The binder covered a strongly basic face of a YlxR domain-containing protein from Cyanophyceae, where arginines and lysines on strands, loops and a helix surrounded a histidine and a methionine. It was a 93-residue minibinder that met this surface mainly with its third helix.

Target sequence: MKTNYRRCLSCRRIAPKSEFLRIIRVHPSKTIQLDQGMGRSAYVCPCASCLKTAQHKNRLGRALKVKIPDDIYDQLWERVKNVS

Starting binder: NRRLRNLIRLFTINISALERRIIMLQRMLAAGEGSATAIRASIAKVKAIVNFLKETRRTMQDALAKGEASKYSKAEIQDLKEMLGDEVPDAMD

The binder's acidic side chains faced the target's R6, K17, R25, R40 and K65, while its F52, L80 and M83 lay against the target's H27. Each trial mutated the best binder so far, called the parent. All structures and binding effects here are computed estimates that experiments would have to confirm.

## Trial 1: I49L, F52Y, E82D

In the starting binder, I49 grazed the target's M38, F52 rested on H27 and M38, and E82 formed salt bridges with R40 and K65. The variant was predicted to lose affinity. It had no reliable pose, so the three mutations could not be disentangled, and the parent stayed.

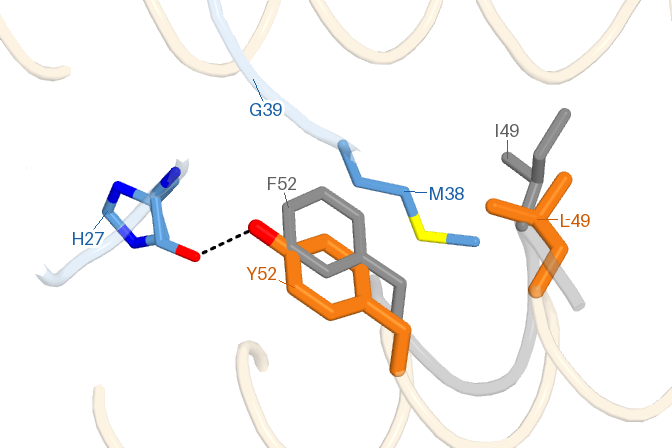
F52Y and I49L near the target's H27, M38 and G39, with old side chains gray, new ones orange and target residues blue. These views use one predicted model apiece and draw its polar contacts as dashes; the text follows the consensus of the predictions, so the two can differ.

## Trial 2: D79E, D86I, D90P

These mutations replaced binder aspartates that paired with the target: D79 with R25 and R40, D86 with R40, and D90 with R6 and K17. Applied to the parent, they strongly disfavored predicted binding. No dependable pose emerged. Removing two negative charges and putting proline into a helix were both plausible causes.

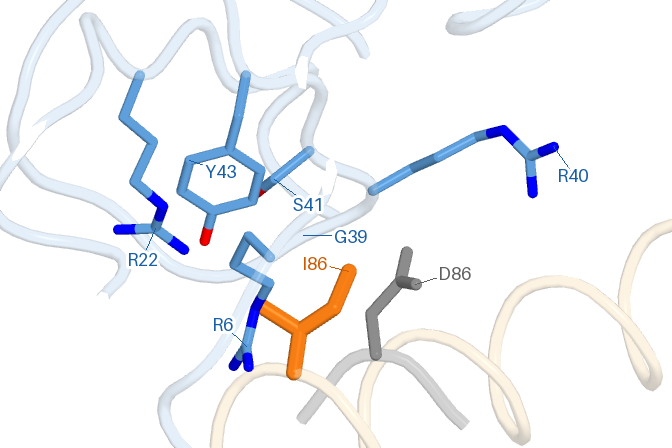
D86I with the target's R6, R22, R40 and S41.

## Trial 3: P89D

The binder's P89, late in helix 3, only brushed the target's T3. With aspartate there, binding was expected to increase greatly, and this became the parent. D89 made just light contact with T3 and R6, but the binder's D93 gained a salt bridge to R6. Replacing proline may have steadied the helix end, while adding charge that suited the basic surroundings.

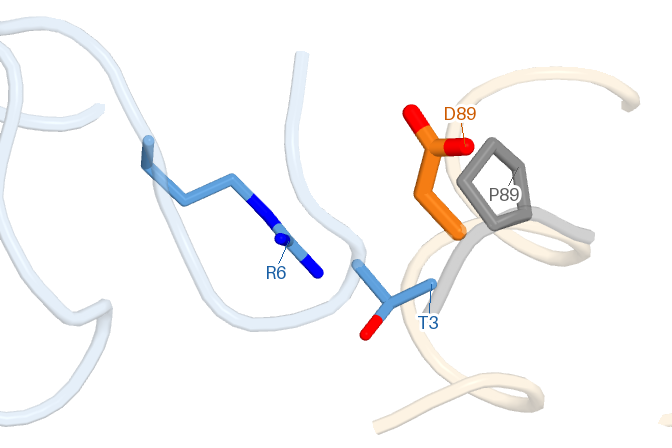
P89D beside the target's T3 and R6.

## Trial 4: F52M

The binder's F52, on helix 2, lay against the target's H27 and M38. Predicted binding under F52M was impaired, and the mutation was dropped. Methionine reached both residues and the binder's T56 gained a hydrogen bond to H27, but its L80 lost contact with that histidine. A flexible chain probably supported this patch less well than a flat ring.

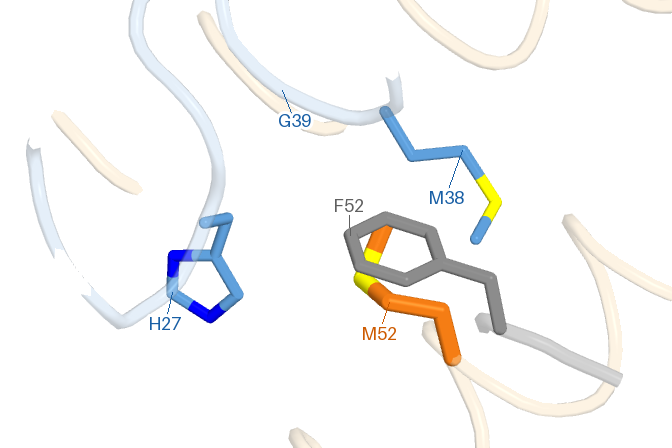
F52M against the target's H27, M38 and G39.

## Trial 5: F52Q, E82R

Here the binder's F52, covering the target's H27 and M38, changed alongside E82, which paired with R40. The variant was predicted to lose much of its affinity. Its placement was uncertain, though the chemistry suggested two problems: a polar amide on a hydrophobic contact, and a positive charge facing an arginine.

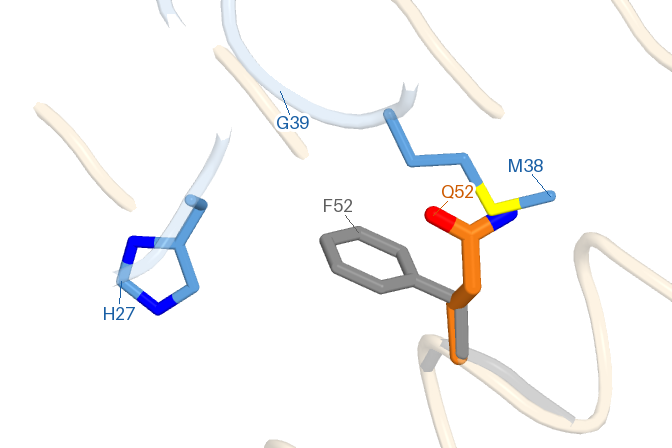
F52Q near the target's H27 and M38, with the variant laid onto the parent's pose.

## Trial 6: F52Y, D79N, E87R

In the parent, F52 touched the target's H27 and M38, D79 bridged R25 and R40, and E87 leaned on M38 while hydrogen bonding to the backbone of G39. Together the mutations heavily disfavored modelled binding. No credible pose was found. Neutralizing one acid and reversing another likely weakened the attraction to this basic face.

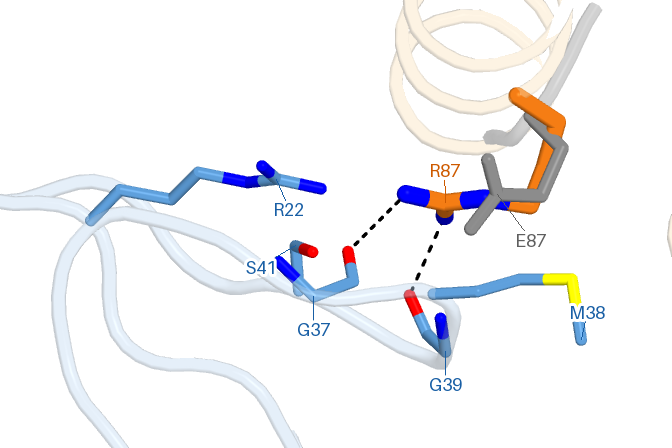
E87R with the target's R22, M38 and G39.

## Trial 7: A17M, D90N

The binder's A17, on helix 1, had no consistent target contact, whereas D90 formed salt bridges with the target's R6, K17 and R22. With both mutations, binding was expected to increase, and the pair was carried forward. M17 stayed off the interface, and N90 hydrogen bonded to R6 and K17. A neutral amide apparently sufficed here, but the contacts did not explain the gain, and neither mutation was tested alone.

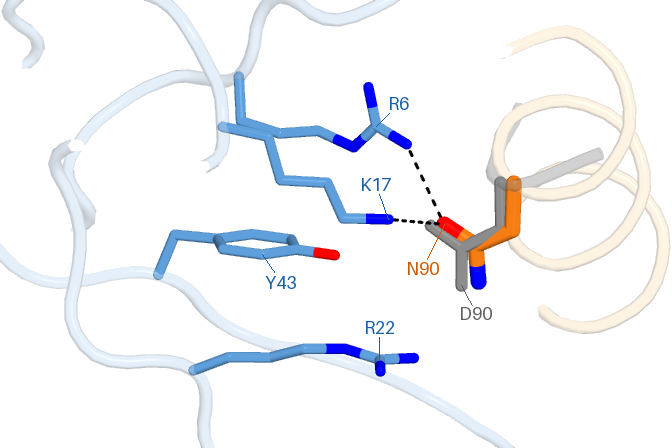
D90N among the target's R6, K17, R22 and Y43.

## Trial 8: D89L

The binder's D89 sat just within reach of the target's R6. Predicted binding under D89L was roughly preserved, so the parent was retained. Leucine settled against T3 and R6, and the binder's M92 hydrogen bonded to T3, while its D93 lost bonds to N4 and R6. These changes may have cancelled out. Since leucine served about as well as aspartate, the earlier gain at this position perhaps came mostly from removing proline.

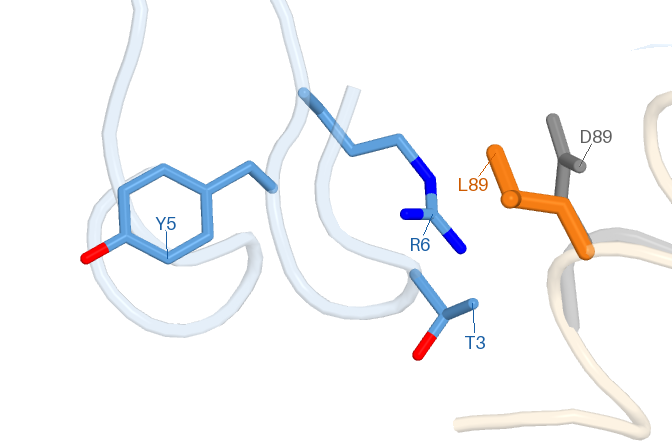
D89L beside the target's T3, Y5 and R6.

## Trial 9: I49F, E87L, D93S

The binder's I49 skimmed the target's M38, and E87 contacted M38 and the G39 backbone. Its terminal D93 hydrogen bonded to the N4 backbone and paired with R6 and K17. The variant was predicted to lose affinity sharply. F49 and L87 both lay on M38, but the G39 bond vanished, S93 only grazed N4 and K17, and the binder's D86 shifted from R40 to R6 and R22. Hydrophobic contact seemingly could not replace the lost polar anchors.

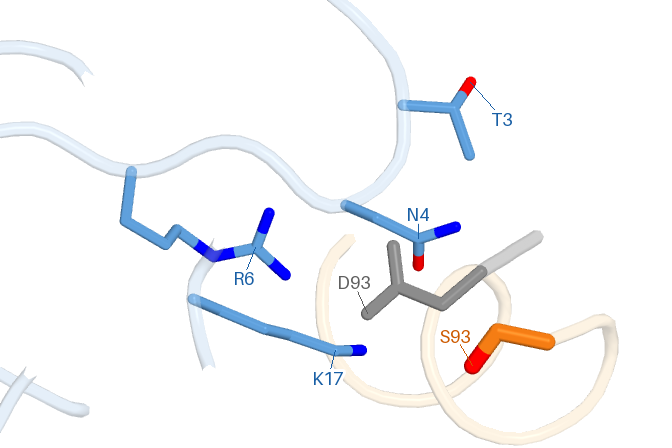
D93S with the target's T3, N4, R6 and K17.

## Trial 10: E82Y

The binder's E82 lay along the target's R40 and formed a salt bridge with it. Applied to the parent, E82Y strongly disfavored computed binding. Tyrosine hardly reached R40, and the binder's M83 and D86 both let go of that arginine, D86 turning to R6 and R22. A bulky, uncharged ring probably disturbed the whole cluster around R40.

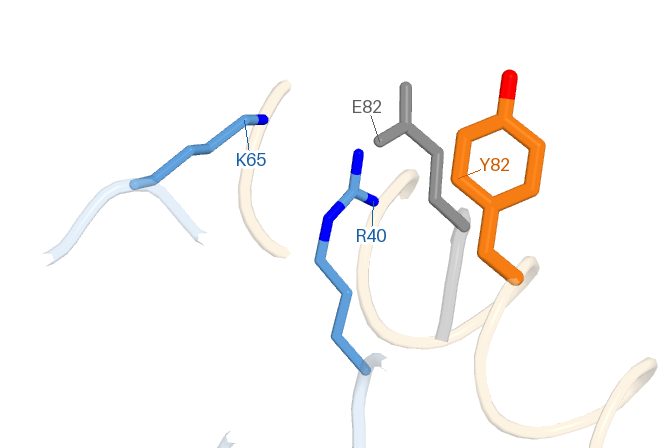
E82Y near the target's R40 and K65.

## Trial 11: L80A, N90H

In the parent, L80 pressed against the target's H27, and N90 hydrogen bonded to R6 and K17. With these substitutions, binding was expected to fall steeply. Alanine made no lasting contact, presumably being too short, and histidine kept only the bond to K17. Either loss could have been responsible.

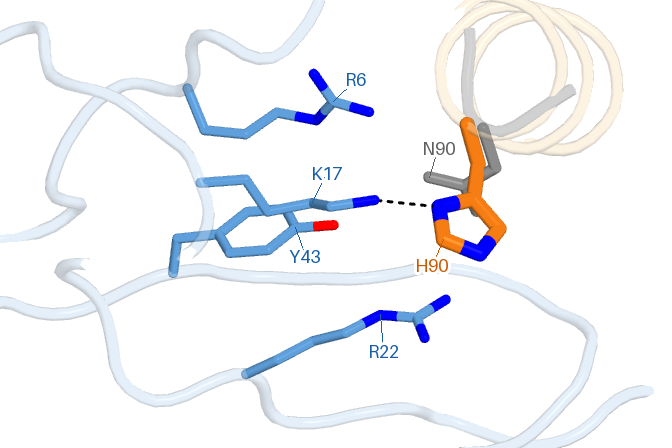
N90H among the target's R6, K17, R22 and Y43.

## Trial 12: T56R, D79E, D86A

The binder's T56 lightly touched the target's H27, D79 paired with R25 and R40, and D86 held both R40 and the backbone of S41. Predicted binding under these mutations was severely impaired. The model offered no trustworthy pose. Alanine could make neither of D86's polar bonds, and the added arginine may have been repelled by the basic surface.

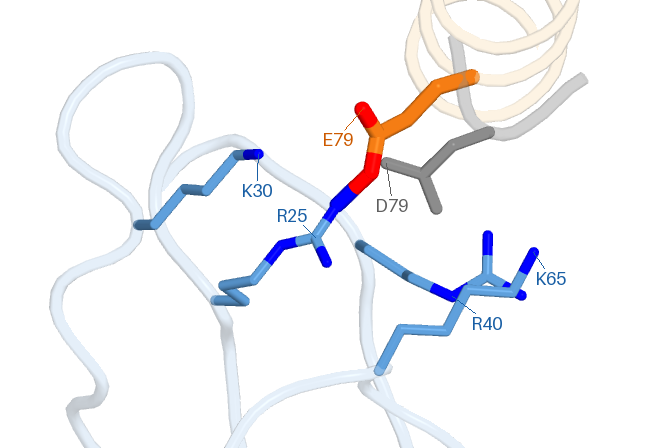
D79E with the target's R25, K30, R40 and K65.

## Trial 13: L80G, D86N, E87Q

On the binder's helix 3, L80 contacted the target's H27, D86 bound R40 and S41, and E87 met M38 and G39. The variant was predicted to lose a great deal of affinity. It could not be placed reliably. Glycine removed a hydrophobic side chain and tends to loosen helices, while the amides removed two charges, so no single cause stood out.

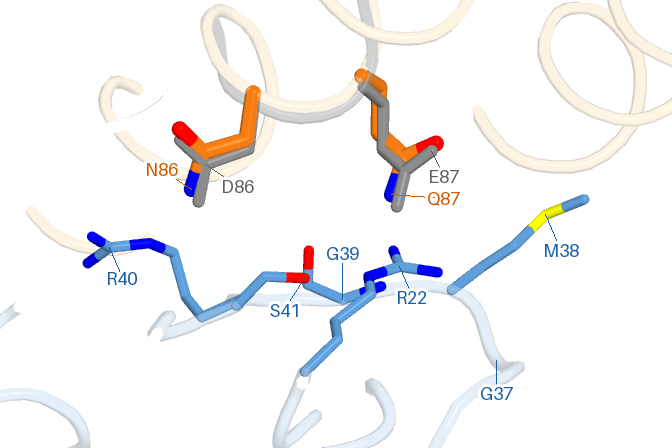
D86N and E87Q near the target's M38, G39, R40 and S41, with the variant laid onto the parent's pose.

## Trial 14: D93L

The binder's D93 tied its tail to the target's N4, R6 and K17. On its own, D93L strongly disfavored predicted binding. Leucine rested on N4 and K17 without aspartate's polar bonds. The binder's D89 picked up R6, but its N90 lost that partner and its D86 lost the S41 backbone. The terminal acidic side chain thus appeared to secure contacts further up the helix too.

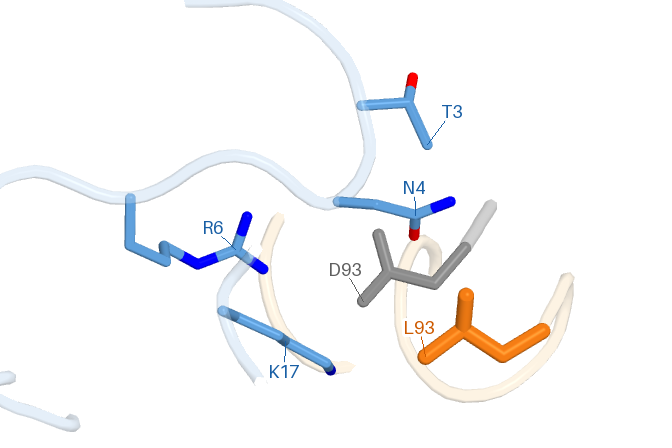
D93L with the target's T3, N4, R6 and K17.

## Trial 15: Q26E, E82D, E87Q

The binder's Q26, on helix 1, had no stable target contact. E82 paired with the target's R40, and E87 touched M38 and the G39 backbone. With all three mutations, binding was expected to increase, making this the new parent.

E26 remained off the interface, D82 lay against R40 without the salt bridge, and Q87 kept the G39 hydrogen bond, which needs no charge. The binder's I49 now packed against M38, and its D86 against R40. Closer packing may have helped, though no mutation could be credited individually. E82D and E87Q had each appeared in losing combinations, a reminder that a group's result need not apply to every member.

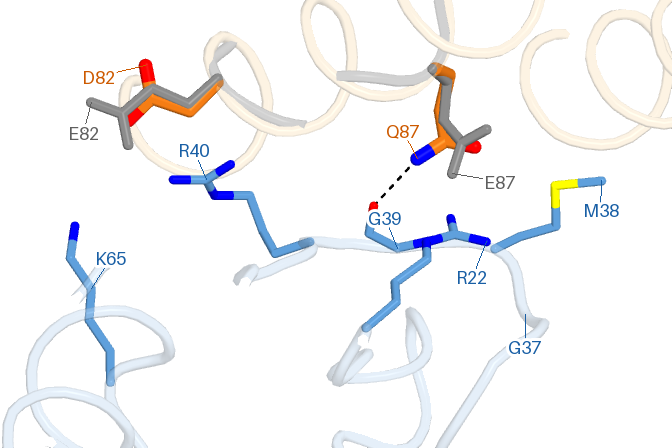
E87Q and E82D with the target's M38, G39, R40 and K65.

## Trial 16: F52I

The binder's F52 still spanned the target's H27 and M38. Predicted binding under F52I was badly impaired. No convincing pose remained. Isoleucine is hydrophobic but shorter and branched near the backbone, so shape and reach probably mattered here, as methionine had also suggested.

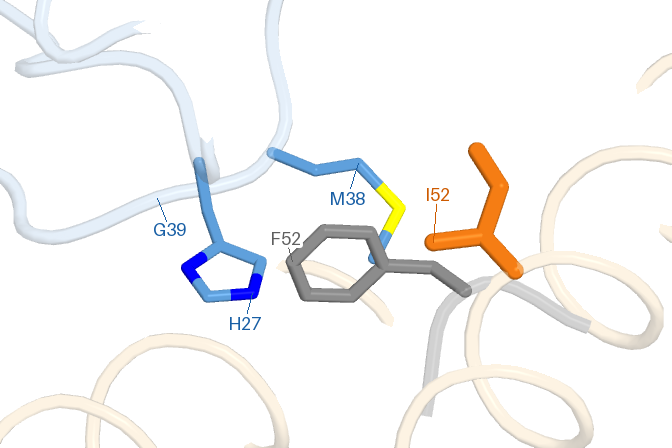
F52I near the target's H27, M38 and G39.

## Trial 17: F52L, D86N, Q87M

In the parent, F52 covered the target's H27 and M38, D86 engaged R40 and S41, and Q87 bonded to the G39 backbone. The variant was predicted to suffer a large loss of affinity. Its pose was unresolved, but it had given up an aromatic ring, a charge and a hydrogen-bonding amide at once, any of which might have mattered.

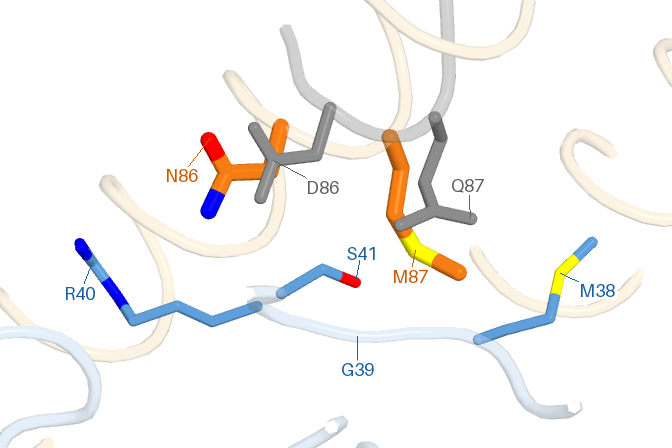
D86N and Q87M with the target's M38, G39, R40 and S41.

## Trial 18: M92P, D93K

The binder's M92 just brushed the target's T3, while D93 held N4, R6 and K17. Applied to the parent, the pair greatly disfavored modelled binding. Neither new residue kept a steady target contact. Lysine was likely repelled by R6 and K17, and proline may have distorted the helix end.

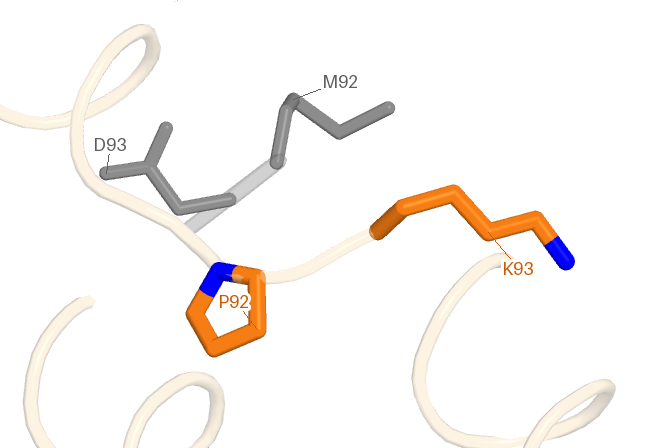
D93K and M92P, with the parent laid onto the variant's pose and no target residues drawn.

## The final design

The best design came from trial 15 and carried A17M, Q26E, E82D, E87Q, P89D and D90N. It was predicted to bind far better than the starting binder, with a confidently modelled interface.

Final binder: NRRLRNLIRLFTINISMLERRIIMLERMLAAGEGSATAIRASIAKVKAIVNFLKETRRTMQDALAKGEASKYSKAEIQDLKDMLGDQVDNAMD

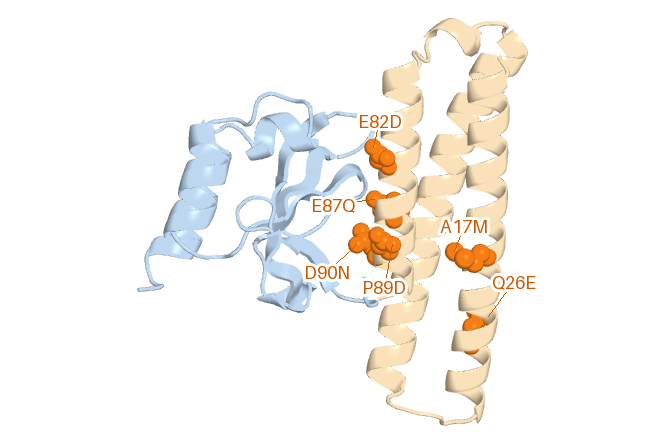
The whole final complex, with the target pale blue, the binder pale orange and side chains that differ from the start as orange spheres.

## What this target wants

The predictions favored a hydrophobic patch over the target's H27 and M38, built from the binder's I49, F52, L80 and M83. Phenylalanine was preferred at 52, where methionine and isoleucine each did worse as single mutations.

Along helix 3 and the tail, they favored acids facing the target's basic residues: binder D79 at R25, aspartate or glutamate at 82 beside R40, D86 at R40 and the S41 backbone, and D93 at N4, R6 and K17. Single mutations supported positions 82 and 93, while the evidence for 79 and 86 came only from combinations. Neutral amides served at binder position 87, bonding to the target's G39 backbone, and at 90, bonding to R6 and K17. Position 89 accepted aspartate or leucine.

The predictions argued against proline late in helix 3, new positive charges facing the target, trimming the binder's L80, and swapping its polar anchors for bulky or hydrophobic side chains.